The target is a stress-response A/B barrel domain-containing protein from Serpula lacrymans var. lacrymans, or possibly one domain of it. Its site is a largely helical surface with an adjoining strand, and the binder is an antibody Fv, numbered sequentially along each chain.

Target sequence: MTIHHIVLYKLLPEATEENLESIKNEVRLLGVKIPQIKEVKVGHSIFNPLGQGFDDGVIFVFDNEDDLNAYRVHEAHISYQQFSGPYLKDKLIFDIEVDD

Starting Fv: VH: DVQLQESGPSLVKPSQTLSLTCSVTGDSITSGFWSWIRKFPGNRLEYMGYVNYNGFTLYNPSLKSRISITRDTSKNQYYLDLNSVTTEDTATYYCANIAKGYWGQGTLVTVSA VL: DIVLTQSPATLSVTPGNSVSLSCRASQSIDLSLHWYQQKSHESPRLLIKYATALESGIPSRFSGSGSGTDFTLSINSVETEDFGMYFCQQDFLGLPTFGGGTKLEIK

In silico complex, binder last:
């Protein structure tokens, strides 16, 4: 059983392609900096006509909820929020438990 | 042991530039996000902006082109410049890395004629 | 910008009694709410991260609760060293923003 932490975001109009790529690079670095992250899935949005205006997203995989909670309070995650937040219009966070 | 110490003038005249230095010991400013935060009379706190480990900066839109945050990694210092100050810029200025829980002790800057 | 509204503005308490301080966000910020204490002539001190996680070295009489828009800092059996200002701070969206503070003073 793993936890899939799904984060979808809407970009502010001012956010550039360079800003988006920087955000994705910082997300990849979280996987290196935070040992509780089992996997980070970062890609590029495809055509999403039913996506309700969300521009892109990322998935973090954790072994359990305790590891997710350790990630939440980790200084690297908090620093990442300071980095990425100013480029974001909105976020949706949706966590699911996956049988694997 | 990590310490952040603000230094600079305590009095600045309107229309001038407020310039402050944050000296950091015990940690490298090439690690994490290094910010300026100010507390106005009446205890309102405002996040002004940061310089990050790559040297990139981001500023509070309310300060627009008035603010500049720079760094000197060889001195392990980062700086605040706030242009065209008015009496409304009177505040206690803190350098901080809030994700790591680091705050300087703060320096009161008064803007008056 | 996400506005954080703290209440009450001032809270008078006799040492030994318990108190609760409120922080309300203008929109859901999930659990991304942090609590600080600031005593006179001191820098802010982080008490609680992510709504409920007590920072290392902070006495267990401090606790945090809430999610979404409504958050509470509780102090069980207030000690004289606890008097001062308390701020909440969010980092969910945009730049970090802070609440207006609650002053905890001796009754």
């Amino acid at each position: 059983m793993t936890i899939h932490h799904i984060v979808l975001y809407k970009l502010l109009p001012e956010a550039t392609e360079e800003n988006l790529e920087s955000i994705k690079n910082e997300v990849r670095l979280l996987g290196v900096k935070i040992p509780q992250i089992k996997e980070v899935k970062v890609g590029h949005s495809i055509f999403n006509p039913l996506g309700q205006g969300f521009d892109d997203g990322v998935i973090f995989v954790f072994d359990n909820e305790d590891d997710l909670n350790a990630y939440r309070v980790h200084e690297a995650h908090i620093s990442y929020q300071q980095f990425s937040g100013p480029y974001l219009k909105d976020k949706l966070i949706f966590d699911i438990e996956v049988d694997d | 042991d990590v310490q952040l110490q603000e230094s600079g003038p305590s009095l600045v005249k309107p229309s001038q530039t407020l310039s402050l230095t944050c000296s950091v010991t015990g940690d490298s400013i090439t690690s994490g996000f290094w910010s300026w935060i100010r507390k106005f009379p009446g205890n309102r706190l405002e996040y002004m902006g940061y310089v990050n480990y790559n040297g990139f900066t981001l500023y509070n839109p309310s300060l627009k082109s008035r603010i500049s945050i720079t760094r000197d990694t060889s001195k392990n210092q980062y700086y605040l410049d706030l242009n065209s100050v008015t009496t409304e810029d009177t505040a206690t200025y803190y350098c901080a890395n809030i994700a790591k829980g680091y705050w300087g002790q703060g320096t009161l800057v008064t803007v008056s004629a | 910008d996400i506005v954080l509204t703290q209440s009450p503005a001032t809270l008078s308490v006799t040492p030994g009694n318990s108190v609760s301080l409120s922080c309300r966000a203008s929109q859901s910020i999930d659990l991304s709410l942090h609590w600080y204490q600031q005593k006179s002539h001191e820098s802010p001190r982080l008490l609680i991260k992510y709504a409920t996680a007590l920072e290392s070295g902070i006495p267990s009489r401090f606790s945090g609760s809430g999610s979404g828009t409504d958050f509470t800092l509780s102090i069980n059996s207030v000690e004289t060293e606890d008097f001062g200002m308390y701020f909440c701070q969010q980092d969910f969206l945009g730049l970090p923003t802070f609440g207006g503070g609650t002053k905890l003073e001796i009754k």

The site runs from Arg72 to Ile93 and also takes in Glu26. Each step modifies the parent, the best design so far. All structures, gains, losses and neutral results below are computed estimates, not measurements.

## Step 1

Heavy-chain F33A with light-chain Y50W and L95G is strongly disfavored by the calculation. In the parent, heavy-chain Phe33 rests against target Ser79 and Phe83, light-chain Tyr50 meets Arg72 and Val73, and Leu95 grazes Pro86. No reliable complex emerges. Removing one ring while enlarging another may spoil the fit.

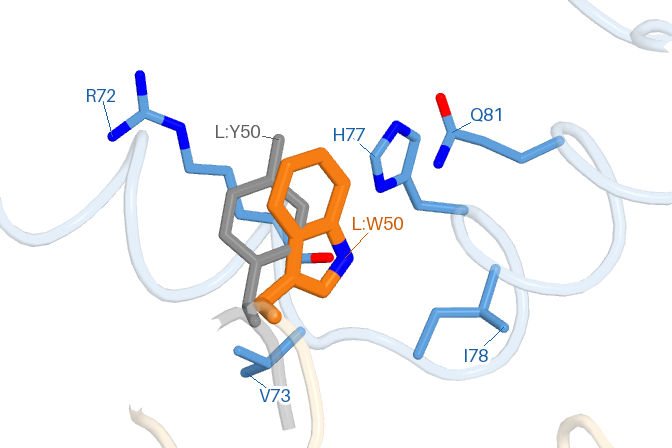
Light-chain Y50W near target Arg72, Val73 and Gln81, with the old side chain gray, the new one orange and target residues blue. In every panel, a dashed line is a polar contact in that particular model; some don't hold up in repeat predictions, and the text doesn't count them.

## Step 2

The calculation strongly disfavors heavy-chain L58F with light-chain Y50N. Phe58 keeps leucine's contact with target Pro86 but loses Tyr87. Asn50 trades packing against Arg72 and Val73 for a hydrogen bond to the Arg72 backbone. Although contacts appear elsewhere, they apparently cannot offset the lost nonpolar coverage.

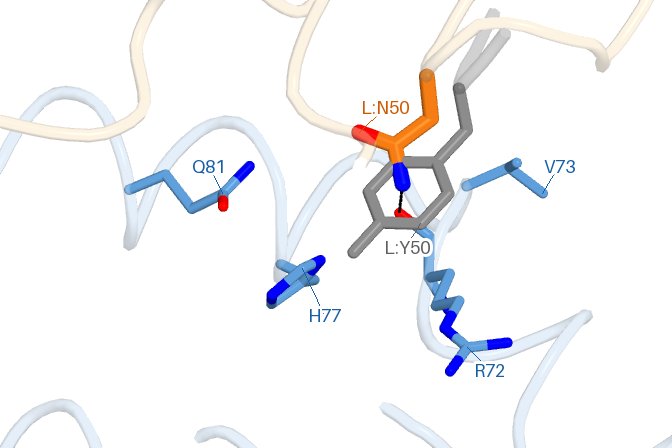
Light-chain Y50N beside target Arg72 and Val73.

## Step 3

Light-chain L93I with P96L leaves the assessment essentially unchanged. In CDR-L3, Ile93 retains target Asp90 and Lys91 but releases Leu88. Leu96 settles against Gln82, which proline only brushed, while heavy-chain Ile98 loses that contact. These exchanges may cancel out.

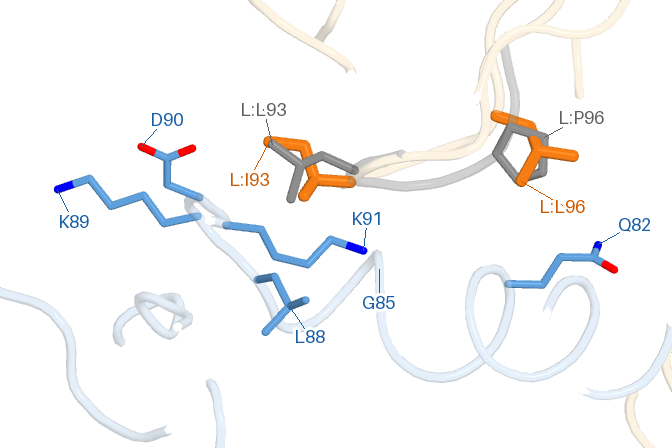
Light-chain L93I and P96L with target Gln82 and Leu88 to Lys91.

## Step 4

Heavy-chain Y53F with light-chain S32I and G94T is heavily disfavored, and no dependable pose results. Phe53 lacks the hydroxyl for tyrosine's hydrogen bond to target Glu26. Ile32 adds bulk where serine skimmed Gln81, and threonine may crowd the spot where Gly94 bonds backbone to backbone with Gly85. Any of these could be responsible.

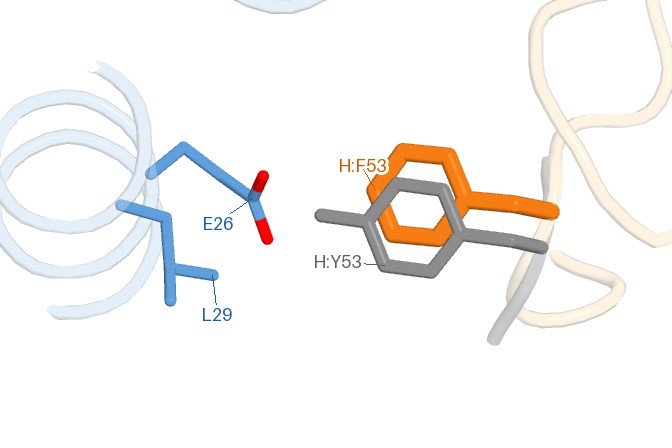
Heavy-chain Y53F near target Glu26 and Leu29.

## Step 5

Pairing heavy-chain A99T with light-chain Y50R is strongly disfavored. The binding mode becomes uncertain. Ala99, in CDR-H3, lies against target Ile78 and Ser79, where a branched side chain may not fit. Arg50 would substitute a positive charge for the ring beside target Arg72, possibly repelling it.

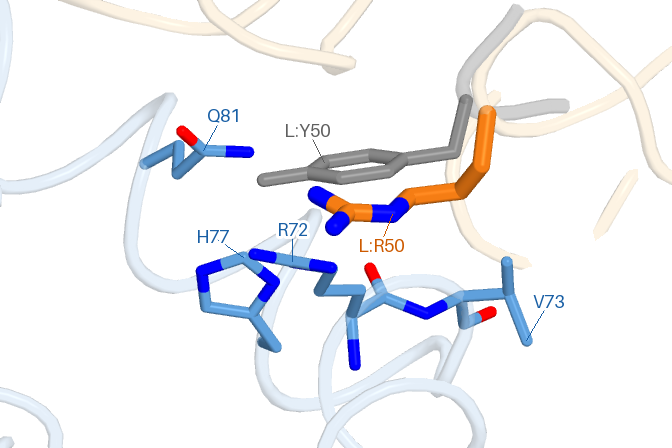
Light-chain Y50R, laid onto the parent's pose, near target Arg72 and Val73.

## Step 6

Heavy-chain Y50F with light-chain L93S is also disfavored by a wide margin, with no credible placement of the Fv. Heavy-chain Tyr50 only grazes target Gln82 and Phe83, whereas Leu93 nestles against Leu88, Asp90 and Lys91. Serine probably cannot supply that packing, though the lost tyrosine hydroxyl may matter too.

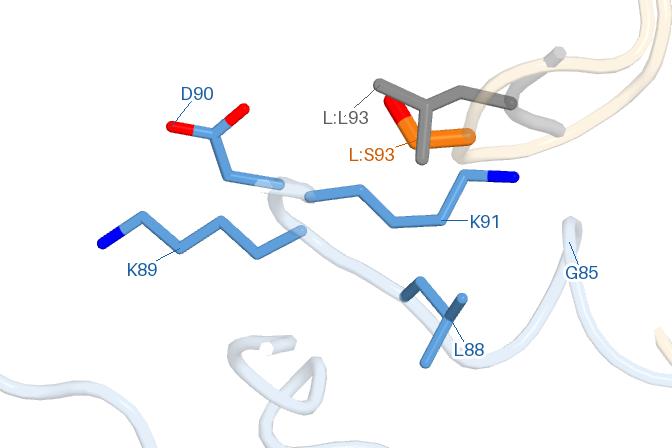
Light-chain L93S beside target Leu88, Asp90 and Lys91.

## Step 7

The calculation disfavors heavy-chain N54M with A99G. Met54 just reaches target Glu26, where asparagine had no stable contact. Gly99 merely brushes Glu75, Ile78 and Gln82, giving up alanine's packing against Ile78 and Ser79. The methyl group likely fills useful space.

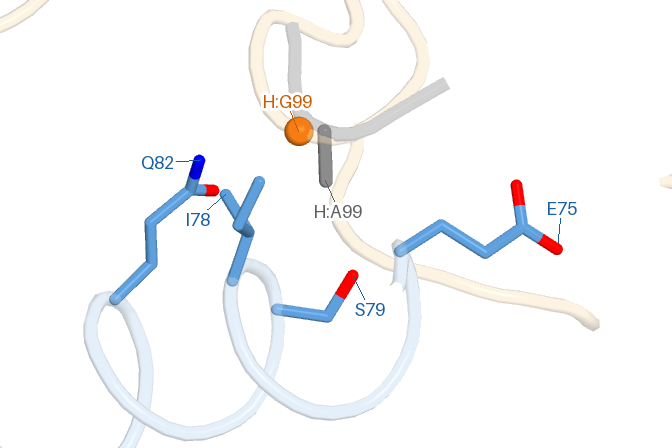
Heavy-chain A99G near target Glu75, Ile78, Ser79 and Gln82.

## Step 8

Heavy-chain F33Y with light-chain L93V and P96I is favored by the calculation and becomes the parent. Tyr33 keeps target Ser79 and Phe83 and adds Gln82. Val93 adds Lys89 to leucine's partners. Ile96 and heavy-chain Tyr50 now press against Gln82, while heavy-chain Ile98 lets go. Fuller enclosure of this glutamine may help, but the replacements cannot be credited separately.

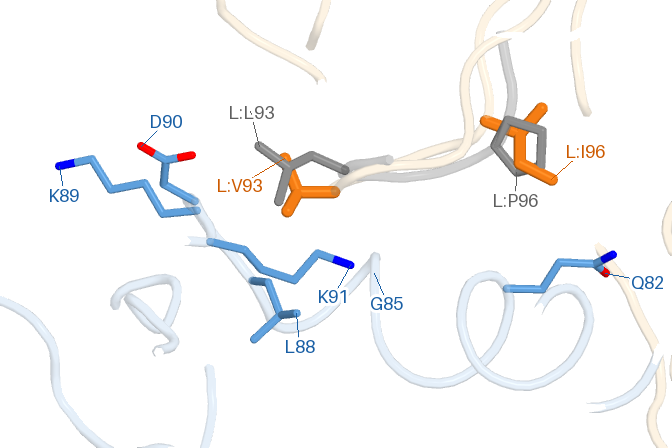
Light-chain L93V and P96I with target Gln82 and Leu88 to Lys91.

## Step 9

Heavy-chain N54D with light-chain L31A is about neutral, so the parent stays. Neither residue at heavy-chain position 54 engages the target steadily. Ala31 loses leucine's contact with target Arg72, which suggests that this contact is dispensable.

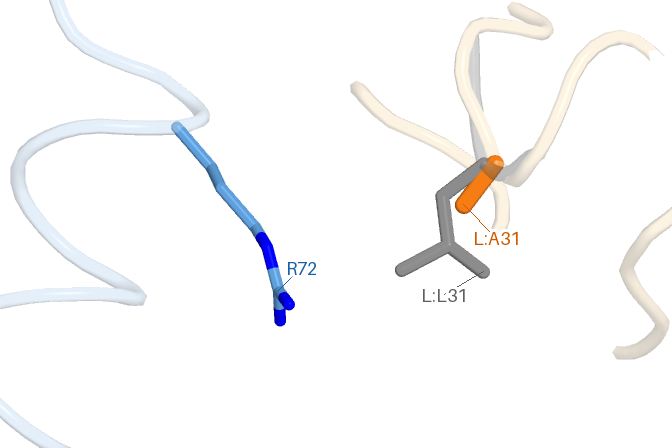
Light-chain L31A near target Arg72.

## Step 10

Heavy-chain A99Y with K100Y is sharply disfavored. No trustworthy complex is obtained. A large ring replaces the methyl facing target Ile78 and Ser79, and Tyr100 cannot reproduce lysine's salt bridge to Glu75. Crowding and lost charge pairing are both plausible causes.

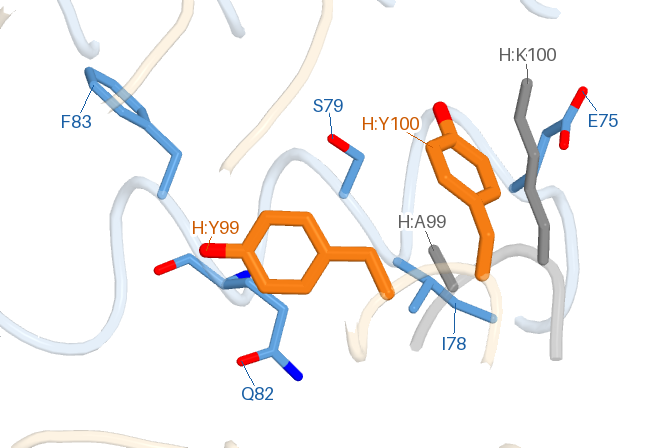
Heavy-chain A99Y and K100Y near target Glu75, Ile78 and Ser79.

## Step 11

The calculation favors heavy-chain T57S with L58Q, and both are carried forward. Position 57 stays clear of the target. Where Leu58 touched only Pro86 in this parent, Gln58 also reaches Tyr87 and hydrogen-bonds to the Phe83 backbone. Its length and amide seem suited to this end of the helix.

Heavy-chain Ser35 gains a hydrogen bond to target Gln82, and light-chain Gly94 a backbone bond to Leu88, although light-chain Ile96 loses Gln82.

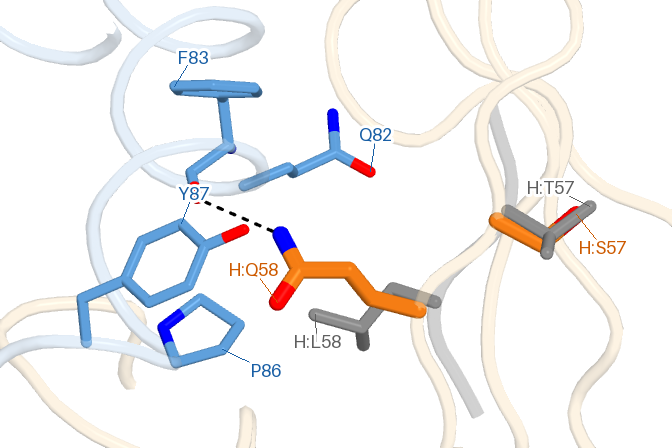
Heavy-chain L58Q and T57S near target Phe83, Pro86 and Tyr87.

## Step 12

Heavy-chain Y50M with F56L, both in CDR-H2, is disfavored. Met50 preserves packing against target Gln82, but Leu56 loses the contact that Phe56 made with Phe83. Heavy-chain Ser35 and Tyr33 also disengage from Gln82 as light-chain Asp91 and Ile96 take it up. Losing aromatic cover around Phe83 may explain the decline.

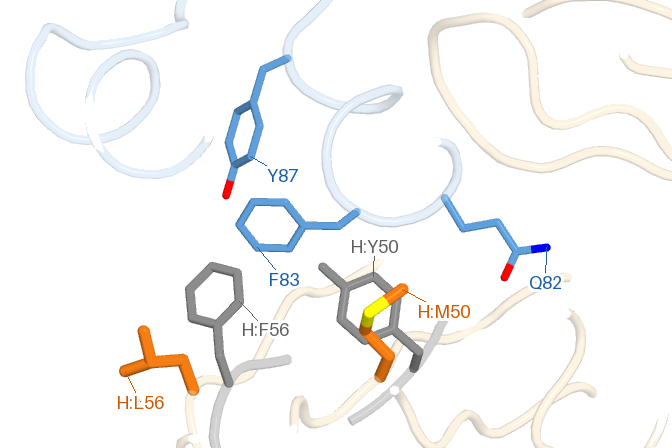
Heavy-chain Y50M and F56L beside target Gln82, Phe83 and Tyr87.

## Step 13

Heavy-chain Q58L with light-chain V93R is strongly disfavored. The Fv adopts a different pose: Leu58 leaves target Phe83, Pro86 and Tyr87 for Arg28 and Leu29, while Arg93 abandons the Leu88 to Lys91 segment for Glu26 and Phe83. Earlier parents held their pose with Leu58, so the long, charged arginine is the likelier cause.

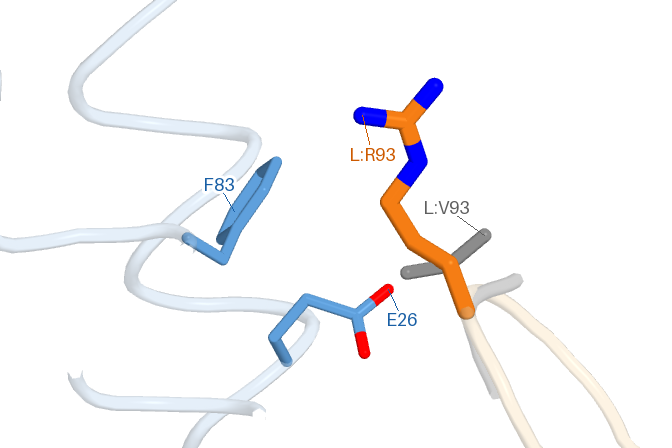
Light-chain V93R near target Glu26 and Phe83, with the parent laid onto the variant's pose.

## Step 14

The calculation heavily disfavors heavy-chain Y33S with light-chain G94L and finds no convincing pose. Serine removes the ring spanning target Ser79, Gln82 and Phe83. Leucine may obstruct the close approach that lets Gly94 bond with the backbones of Gly85 and Leu88.

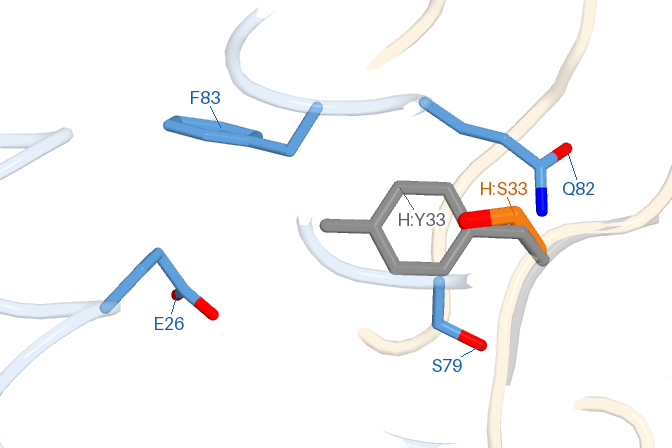
Heavy-chain Y33S, laid onto the parent's pose, near target Ser79, Gln82 and Phe83.

## Step 15

Together, heavy-chain Y33Q, N52D and A99V are strongly disfavored. Gln33 exchanges tyrosine's packing for a hydrogen bond to the target Ser79 backbone, and Asp52 loses asparagine's faint contact with Phe83. Val99 keeps alanine's partners and adds Gln82. However, heavy-chain Ser35 and Tyr50 lose Gln82, and Phe56 loses Phe83. New polar contacts seem a poor substitute for this aromatic cluster.

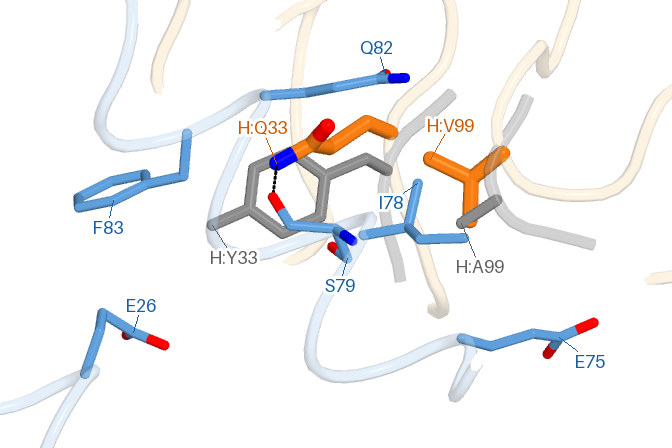
Heavy-chain A99V and Y33Q near target Ile78, Ser79, Gln82 and Phe83.

## Step 16

Light-chain D91N with L95P is favored and gives the new parent. Asp91 only skimmed target Ile78 and Gln81, whereas Asn91 lies against Gln81 and hydrogen-bonds to it. Light-chain Ser32 and Tyr50 also gain contacts with Gln81, and heavy-chain Tyr47 bonds to Gln82. A neutral amide may suit this enclosed position better than a charge. Pro95, like the leucine it replaces, makes no steady contact but could stiffen the loop.

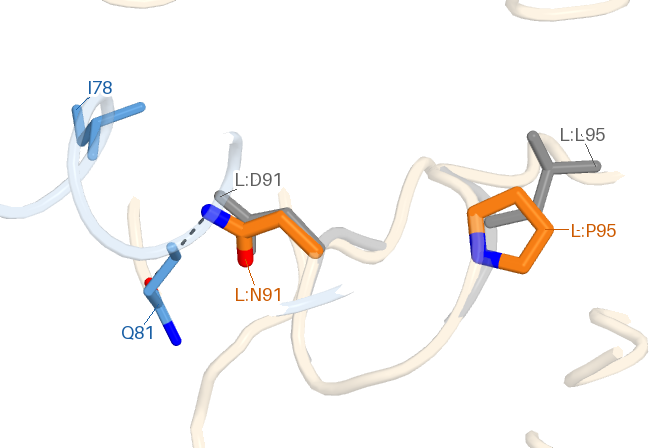
Light-chain D91N beside target Ile78 and Gln81.

## Step 17

Heavy-chain Y33W with light-chain Y50F is disfavored by a large margin. Trp33 retains target Ser79 and Phe83 but loses Gln82. Phe50 lacks tyrosine's hydrogen bonds to His77 and Gln81, and keeps packing only with Arg72 and His77, releasing Val73, Ile78 and Gln81. The salt bridge from heavy-chain Lys100 to Glu75 also disappears. Aromatic character alone appears insufficient for at least one of these positions.

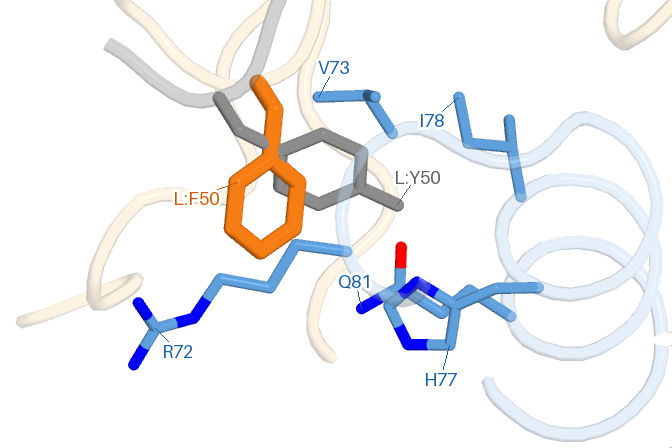
Light-chain Y50F near target Arg72, His77 and Gln81.

## The final design and the target's preferences

The best design comes from step 16. It carries heavy-chain F33Y, T57S and L58Q and light-chain D91N, L93V, L95P and P96I. The calculation strongly favors it over the start and models its interface with confidence.

Final Fv: VH: DVQLQESGPSLVKPSQTLSLTCSVTGDSITSGYWSWIRKFPGNRLEYMGYVNYNGFSQYNPSLKSRISITRDTSKNQYYLDLNSVTTEDTATYYCANIAKGYWGQGTLVTVSA VL: DIVLTQSPATLSVTPGNSVSLSCRASQSIDLSLHWYQQKSHESPRLLIKYATALESGIPSRFSGSGSGTDFTLSINSVETEDFGMYFCQQNFVGPITFGGGTKLEIK

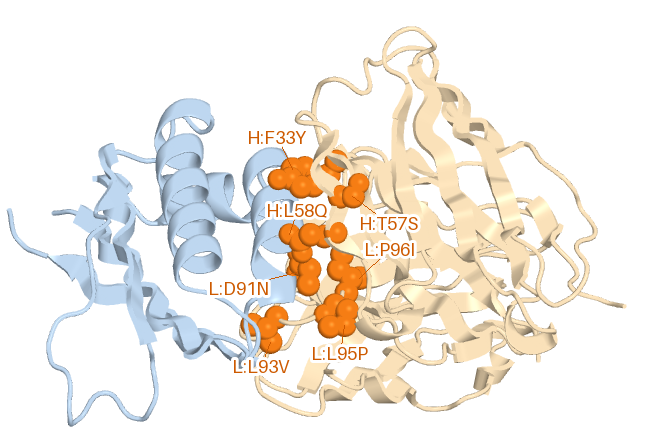
The final complex, with the target pale blue, the binder pale orange and side chains that differ from the start as orange spheres.

Because replacements are always combined, preferences at single positions remain inferences. The predictions favor surrounding target Gln82 and Phe83 with heavy-chain aromatics (Tyr33, Tyr50 and Phe56), supported by hydrogen bonds from Ser35, Tyr47 and Gln58. Target Gln81 suits neutral polar partners: light-chain Ser32, Asn91 and Tyr50, whose ring also covers Arg72 and Val73.

Along the target strand, the predictions favor a branched aliphatic residue at light-chain position 93, next to Gly94 and its backbone bonds. Heavy-chain Ala99 fits against target Ile78, while Lys100 pairs with Glu75 and Tyr53 with Glu26.

The changes to avoid are those found in disfavored designs: replacing light-chain Tyr50 or Gly94, making light-chain position 93 polar or charged, resizing heavy-chain Ala99, or putting anything tested other than tyrosine or phenylalanine at heavy-chain position 33.